Scientist: The target is a DUF4440 domain-containing protein from a Verrucomicrobiota bacterium, possibly one domain of it: MTGDIVFTEFKIDDLQVRLCGDTGIVVGQGTIRAHEGKQNLLGGKFVWTDTFIKQDGAWKVVASQVTPVLNK
The starting binder is an antibody Fv, heavy-chain then light-chain, numbered sequentially along each chain: VH: QVHLQQSGAELLRPGTSVKMSCKASGYDIKKYFTGWTKQRPGHGLEWIGDIFPAIDMPNYNEKFKGKATLTADKSSSTAYMQFSSLTSEDSAIYYCARTMFFFRSLYFMDYWGQGTSVTVSS VL: DIILTQDELSNPVTSGESVSISCRSSKSQLDTQGHYYINWFLQRPGQSPQLLIYLNKYLFSGVSDRFSGSGSGTDFTLEISRVKAEDVGVYYCQQTLEPPYTFGGGTKLEIK

The two are predicted to dock like this:
Amino acid sequence: MTGDIVFTEFKIDDLQVRLCGDTGIVVGQGTIRAHEGKQNLLGGKFVWTDTFIKQDGAWKVVASQVTPVLNK
Amino acid sequence: QVHLQQSGAELLRPGTSVKMSCKASGYDIKKYFTGWTKQRPGHGLEWIGDIFPAIDMPNYNEKFKGKATLTADKSSSTAYMQFSSLTSEDSAIYYCARTMFFFRSLYFMDYWGQGTSVTVSS
Amino acid sequence: DIILTQDELSNPVTSGESVSISCRSSKSQLDTQGHYYINWFLQRPGQSPQLLIYLNKYLFSGVSDRFSGSGSGTDFTLEISRVKAEDVGVYYCQQTLEPPYTFGGGTKLEIK
């Protein structure tokens, strides 16, 4: 049985950006909180990297990785 | 509170240019894209493009390349859109919106400005 | 460009009933690794659009759980349960599978 998952917080805590020619790299840190129905799901911090390239005058994401921050 | 305040209505002649503004408050404009849309009565919504101010990275719908220019001033937390060579087809309401784009696949325009009405006399 | 088609609702909706709003895509999303890149917006009369649902099924913060999204492939649906007067307006779907990130033509919801 599945209910709708609702994100109650979706927030960028830190962001670093690096340009190398037609390649852009974004490294970020964020916080997600979510619930399903009335029950809170495990929230937490995550880090991600998105790699963009500029093609045909537009930036497109060509690689992406998300890693939860686990430290309990 | 996240808020986007757009510049006031414009009445313009064909062949001129307009530059409209979108001032962000309640968030760091450098952490988000700012997306832009066009809405004409009876034509729905059109995505014009977006800009990532942290690196001055604009992206355009091919339809609006050469027509629209997207910029941002991080120190004033303001995004701008300039339209050139105005025609009556450019008469519309233009919206800016805070836009999340990350995880390769998450692209959504969560908070919108109130819109800037542009009227090009013919 | 990906074209999104939204059908008109044939009649005003009775308050308290449920309604389904459709969005059909000219390009299938089955090849998107199980993710469906459809957002839903409500534009109330005289207001700017507001985000309701992103990635087809996730409710945006502060949006009533009377709204839900479903669908796959080319066919997507926004469900509104227990329709209220505050739900009146035009509903737009938007695809974010690939730029340009196009919108559907809108579906007007009226309450009798």
Which part of the target are we looking at?

Colleague: A largely hydrophobic face built from strands. Target Ile5 to Phe10, Ile12, Leu15, Val17 and Leu19 line one part, and Phe46, Trp48, Phe52, Trp59 and Val61 to Val66 line another. Asp4, Asp13, Asp14 and Asp50 add negative charge. Every structure and every binding outcome here is computed, not measured. The model gives no pose it trusts for the starting design, which is our first template.

Scientist: First step: heavy-chain tyrosine 32 to arginine, in CDR-H1. What verdict would you give it for binding the target?

Colleague: Unfavourable; predicted binding goes down, and the template stays. Neither version has a trustworthy pose, so no contacts can explain it. One plausible reason is that arginine lacks tyrosine's aromatic ring and hydroxyl.

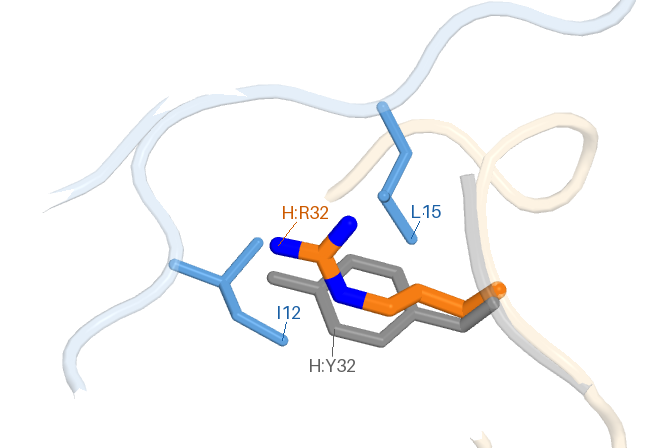
Heavy-chain tyrosine 32 to arginine, old side chain gray and new one orange, with target Ile12 and Leu15 in blue; the old binder is laid onto the new pose. Each close-up shows one of several predicted models, with close polar atoms joined by dashes; the discussion ignores those that don't recur across predictions.

Scientist: Next step: heavy-chain phenylalanine 52 to asparagine, in CDR-H2. If we swap it in, does the binder hold onto the target any differently?

Colleague: Yes, it is predicted to lose hold, so the substitution is dropped. The pose is still uncertain on both sides. Asparagine is smaller and polar, and I infer that a hydrophobic surface offers it less than it offers phenylalanine.

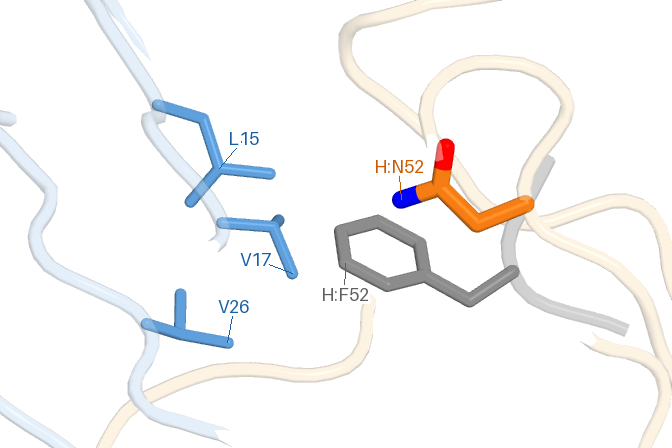
Heavy-chain phenylalanine 52 to asparagine, with target Leu15, Val17 and Val26.

Scientist: Now heavy-chain lysine 31 to histidine, in CDR-H1. Does that push the affinity up or down?

Colleague: Neither direction, by the prediction, so the template keeps its lysine. There are no reliable contacts to read. Both side chains are polar, which may be why the exchange changes so little.

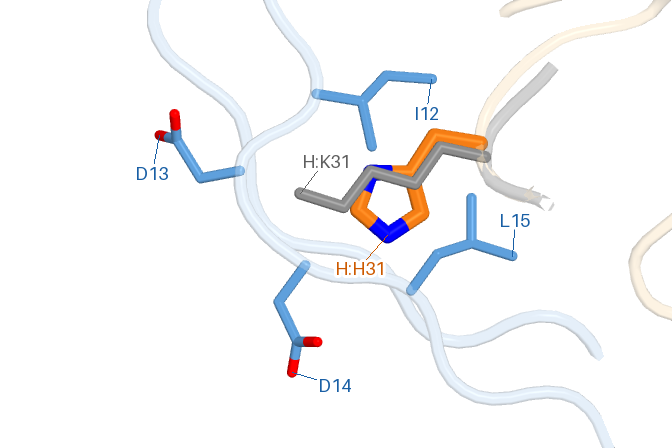
Heavy-chain lysine 31 to histidine, with target Ile12, Asp13, Asp14 and Leu15.

Scientist: Heavy-chain asparagine 59 to tyrosine, in CDR-H2. Is that a favourable change for binding the target?

Colleague: No, it is predicted to be unfavourable, and asparagine stays. Without a dependable pose the cause is open. Tyrosine is much bulkier, so crowding is a reasonable guess, but only a guess.

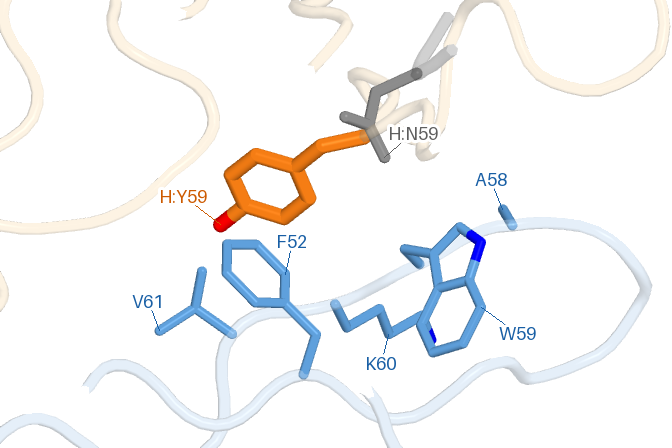
Heavy-chain asparagine 59 to tyrosine, with target Phe52, Ala58, Trp59, Lys60 and Val61.

Scientist: Heavy-chain leucine 106 to valine, in CDR-H3. What is the verdict on that one?

Colleague: Neutral; predicted binding is flat, and leucine stays in the template. Again no contacts can be trusted. Both residues are aliphatic and differ modestly in size, which fits a small effect.

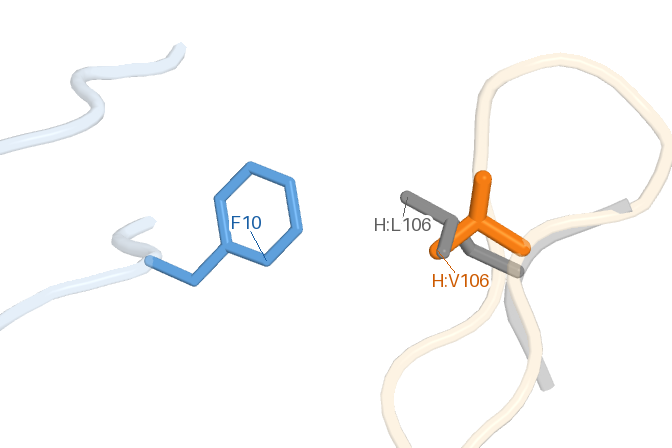
Heavy-chain leucine 106 to valine, with target Phe10.

Scientist: Back to CDR-H2: heavy-chain phenylalanine 52 to leucine this time. Does the binder hold on any differently?

Colleague: Not really; the prediction is about the same as before, and phenylalanine is kept. Set beside the asparagine step, this suggests that position 52 needs hydrophobic bulk more than it needs an aromatic ring. The poses are too uncertain to confirm that.

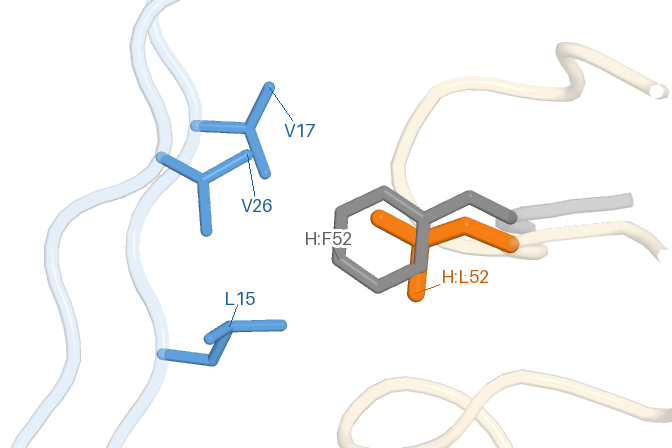
Heavy-chain phenylalanine 52 to leucine, with target Leu15, Val17 and Val26.

Scientist: This step has two substitutions: heavy-chain phenylalanine 102 to methionine in CDR-H3, and light-chain leucine 59 to methionine in CDR-L2. Up or down?

Colleague: Up, by the prediction, and the pair becomes the new template. A usable pose now appears. Heavy-chain Met102 lies against target Ile12, Phe46 and Trp48, while light-chain Met59 touches target Val6. Methionine is flexible and hydrophobic, which plausibly suits this surface. The two arrive together, so neither can claim the gain.

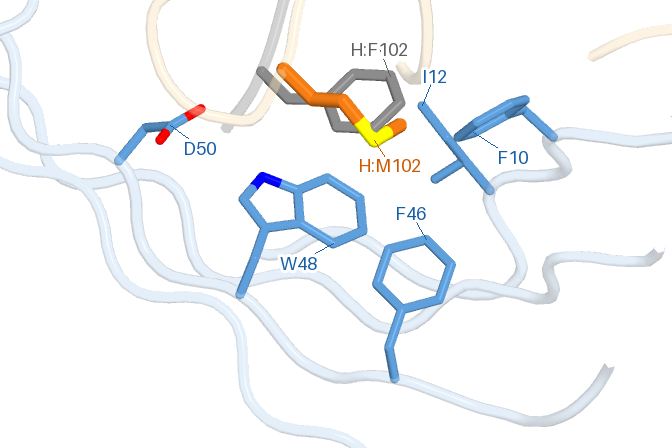
Heavy-chain phenylalanine 102 to methionine, with target Phe10, Ile12, Phe46, Trp48 and Asp50.

Scientist: On that template, heavy-chain phenylalanine 103 to glycine, in CDR-H3. Is it favourable?

Colleague: Neutral, neither favourable nor harmful in the prediction, so phenylalanine stays. That is surprising, because the ring sits against target Phe46, Trp48 and Val66, and glycine gives all of that up. Heavy-chain Met102 also loses its contact with target Ile12. What survives is the hydrogen bond from the backbone of residue 103 to target Asp50. Perhaps that bond matters more here than the ring, but the contacts don't settle it.

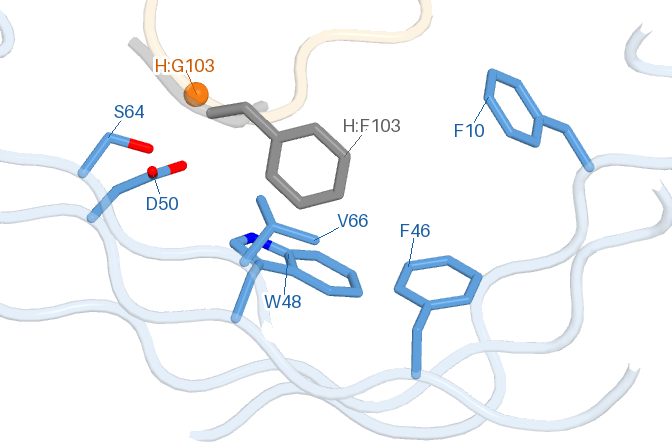
Heavy-chain phenylalanine 103 to glycine, with target Phe10, Phe46, Trp48, Asp50, Ser64 and Val66.

Scientist: Heavy-chain proline 58 to isoleucine, in CDR-H2. What verdict for binding?

Colleague: Favourable; predicted binding goes up, and isoleucine enters the template. The contacts give little reason for it. Both side chains only graze target Trp59. Elsewhere, heavy-chain Lys31 gains contact with target Leu15 and heavy-chain Phe108 loses target Phe10. Replacing proline may change how the loop settles, but that is conjecture.

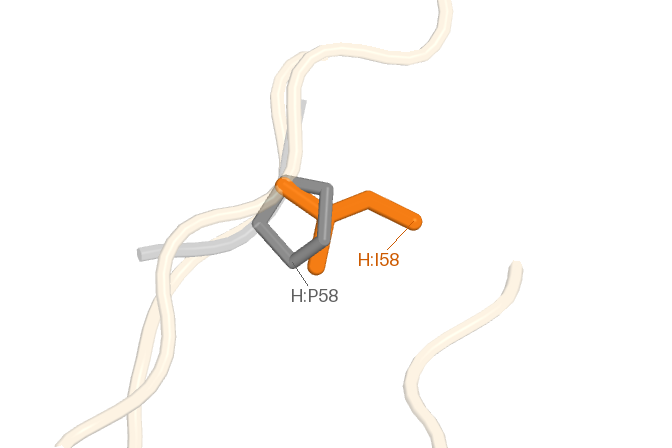
Heavy-chain proline 58 to isoleucine; no target residue is close enough to be drawn.

Scientist: Another pair: heavy-chain lysine 31 to leucine in CDR-H1, and heavy-chain arginine 104 to tyrosine in CDR-H3. Does the binder hold on differently?

Colleague: Yes, it is predicted to hold on better, and both substitutions are carried forward. Lys31 touches target Ile12 and Leu15 and hydrogen-bonds to the backbone of Asp13. Leu31 gives up that bond but lies against Ile12, Asp14 and Leu15. Arg104 touches only target Val61, whereas Tyr104 covers Val61, Val62, Ala63 and Ser64 and its side chain bonds to the backbone of Ser64. The wider tyrosine contact is a likely contributor, though the step doesn't separate the two.

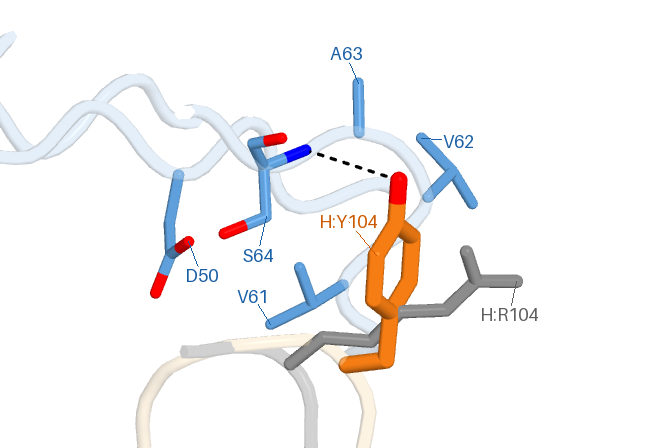
Heavy-chain arginine 104 to tyrosine, with target Asp50, Val61, Val62, Ala63 and Ser64.

Scientist: Then heavy-chain tyrosine 104 back to arginine, together with light-chain tyrosine 58 to glutamate in CDR-L2. Up or down?

Colleague: Down, by the prediction, so both tyrosines remain. Arg104 shrinks back to target Val61 alone and loses the bond to Ser64. Light-chain Tyr58 rests on target Ile5 and Phe7, while Glu58 touches only Val6. Both changes put a charge where an aromatic ring met hydrophobic residues, a probable cost, but their shares can't be divided.

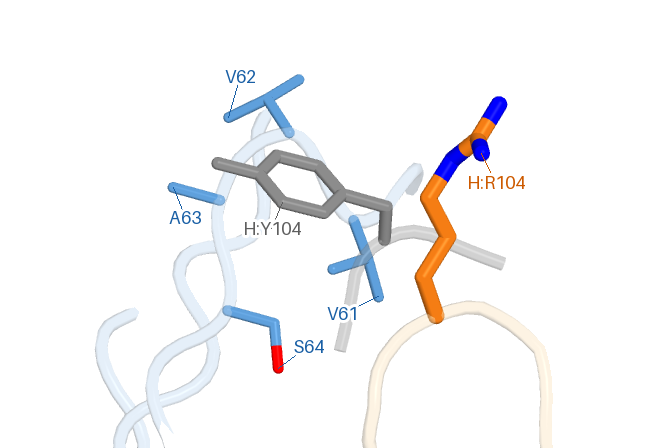
Heavy-chain tyrosine 104 to arginine, with target Val61, Val62, Ala63 and Ser64.

Scientist: Heavy-chain isoleucine 55 to tyrosine in CDR-H2, with heavy-chain phenylalanine 108 to tryptophan in CDR-H3. Is this a favourable combination?

Colleague: No, strongly unfavourable in the prediction, and the template is unchanged. Yet the direct contacts look preserved: residue 55 still meets target Val17 and Leu19, and residue 108 still meets Phe10. Heavy-chain Leu106 does lose Phe10. Both newcomers are larger, so poor fit is a fair inference, without saying which one is to blame.

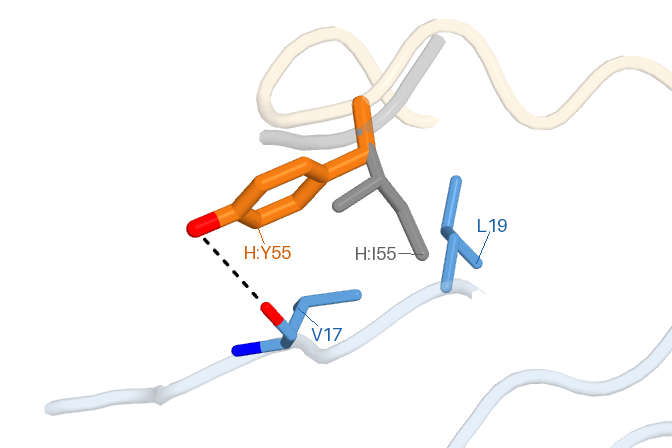
Heavy-chain isoleucine 55 to tyrosine, with target Val17 and Leu19.

Scientist: Heavy-chain leucine 106 to methionine, in CDR-H3. Your verdict?

Colleague: Unfavourable; predicted binding goes down, and leucine stays. Methionine keeps the contact with target Phe10, and the one recorded loss is distant, heavy-chain Ala54 leaving target Val17. The contacts don't really explain this result.

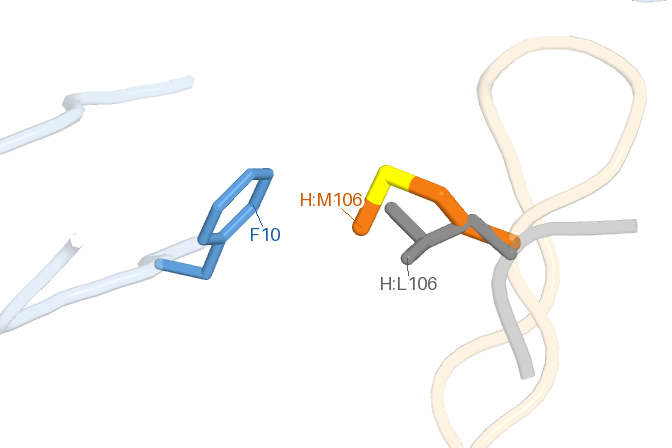
Heavy-chain leucine 106 to methionine, with target Phe10.

Scientist: Two in CDR-H2: heavy-chain phenylalanine 52 to glycine and heavy-chain methionine 57 to asparagine. Does the binder hold on any differently?

Colleague: Yes, it is predicted to lose hold, and neither is kept. Phe52 covers target Leu15 and Val17; Gly52 has no steady contact at all. Met57 spans target Phe52 and Trp59, and Asn57 keeps only Trp59. Lost hydrophobic surface is the likely reason, shared in unknown proportion between the two.

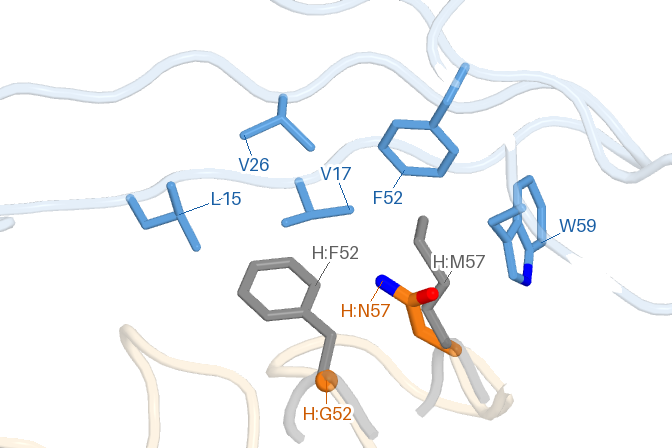
Heavy-chain methionine 57 to asparagine and phenylalanine 52 to glycine, with target Leu15, Val17, Val26, Phe52 and Trp59.

Scientist: Light-chain tyrosine 54 to phenylalanine, a framework position. Up or down?

Colleague: Up, by the prediction, and phenylalanine joins the template. Tyr54 only skims target Phe7 and Phe10, while Phe54 makes firm contact with both. Losing a polar hydroxyl beside two aromatic residues plausibly helps.

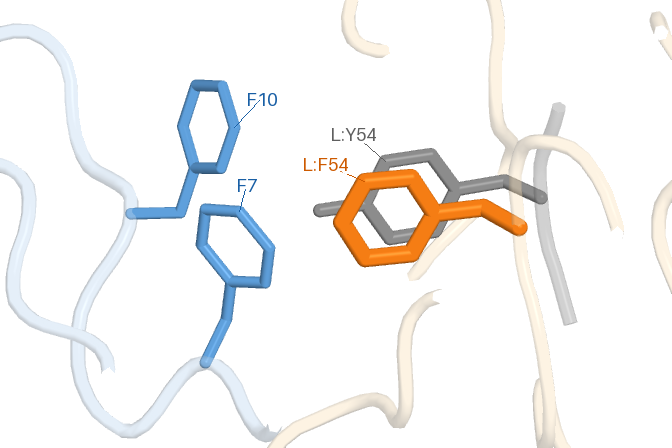
Light-chain tyrosine 54 to phenylalanine, with target Phe7 and Phe10.

Scientist: Heavy-chain isoleucine 55 to valine, in CDR-H2. Is it favourable?

Colleague: Yes, favourable in the prediction, and valine is carried forward. Ile55 touches target Val17; Val55 touches Val17 and Leu19. Other contacts shift both ways: the Tyr104 side chain regains its bond to the Ser64 backbone, while heavy-chain Phe52 lets go of target Val26. A slightly smaller aliphatic side chain may simply fit better.

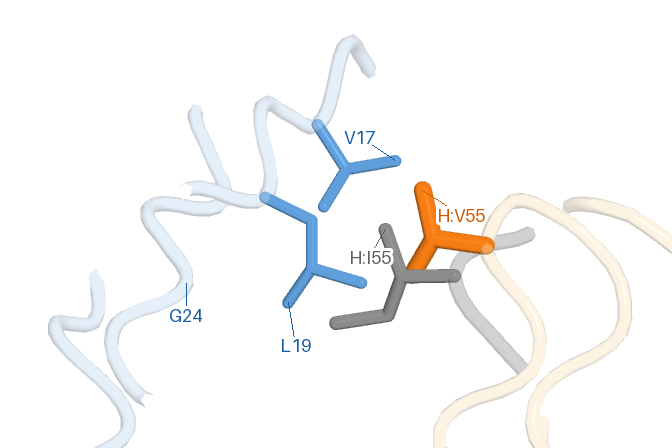
Heavy-chain isoleucine 55 to valine, with target Val17, Leu19 and Gly24.

Scientist: And heavy-chain tyrosine 32 to methionine, in CDR-H1. What verdict?

Colleague: Unfavourable; predicted binding falls a long way, and tyrosine stays. Both side chains touch target Ile12, but only tyrosine's also hydrogen-bonds to the Ile12 backbone. Heavy-chain Tyr104 loses Val61 and its Ser64 bond too. The missing hydroxyl is a plausible cause, and it fits the arginine result.

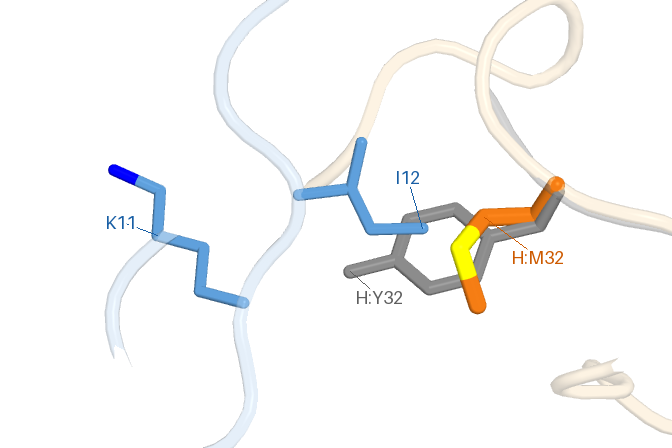
Heavy-chain tyrosine 32 to methionine, with target Lys11 and Ile12.

Scientist: So which design stands at the end?

Colleague: The template with valine 55, predicted to bind far better than the start, and with a confident modelled interface: VH: QVHLQQSGAELLRPGTSVKMSCKASGYDIKLYFTGWTKQRPGHGLEWIGDIFPAVDMINYNEKFKGKATLTADKSSSTAYMQFSSLTSEDSAIYYCARTMFMFYSLYFMDYWGQGTSVTVSS VL: DIILTQDELSNPVTSGESVSISCRSSKSQLDTQGHYYINWFLQRPGQSPQLLIFLNKYMFSGVSDRFSGSGSGTDFTLEISRVKAEDVGVYYCQQTLEPPYTFGGGTKLEIK

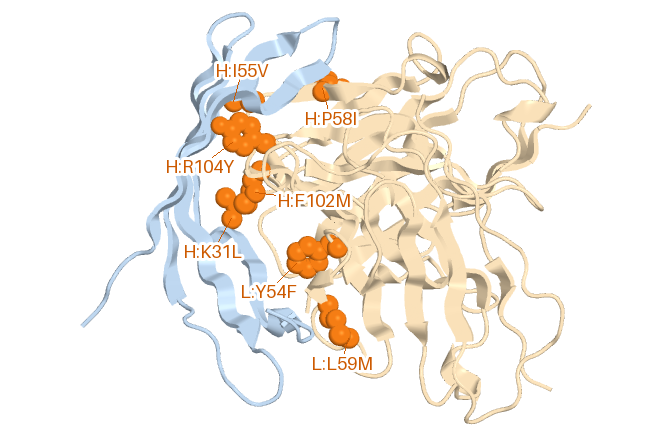
The whole final complex, target pale blue and binder pale orange, with side chains that differ from the start as orange spheres.

Scientist: What does this target want from a binder?

Colleague: The predictions favor hydrophobic and aromatic side chains, plus a few well-placed hydrogen bonds. In the heavy-chain, tyrosine at 32 is the clearest need, since arginine and methionine both do worse. Position 52 wants hydrophobic bulk: phenylalanine or leucine serves, asparagine doesn't, and glycine fails in company with another change. Position 55 favors compact valine over isoleucine.

Scientist: And the CDR-H3 loop?

Colleague: Tyrosine at 104 looks better than arginine in both directions, though always alongside another substitution. Methionine at 102 is promising with the same caveat. Leucine at 106 is safer than methionine. Phe103 makes many contacts, yet glycine costs nothing in the prediction, so contact counts alone mislead.

Scientist: What about the light-chain, and what should be avoided?

Colleague: Phenylalanine at light-chain 54 suits target Phe7 and Phe10, and Tyr58 and Met59 extend that patch, with less certainty about each one's share. The predictions speak against arginine at heavy-chain 32, tyrosine at heavy-chain 59 and small polar residues at heavy-chain 52. They also give reason for caution about charge at heavy-chain 104 or light-chain 58, and about extra bulk at heavy-chain 55 or 108.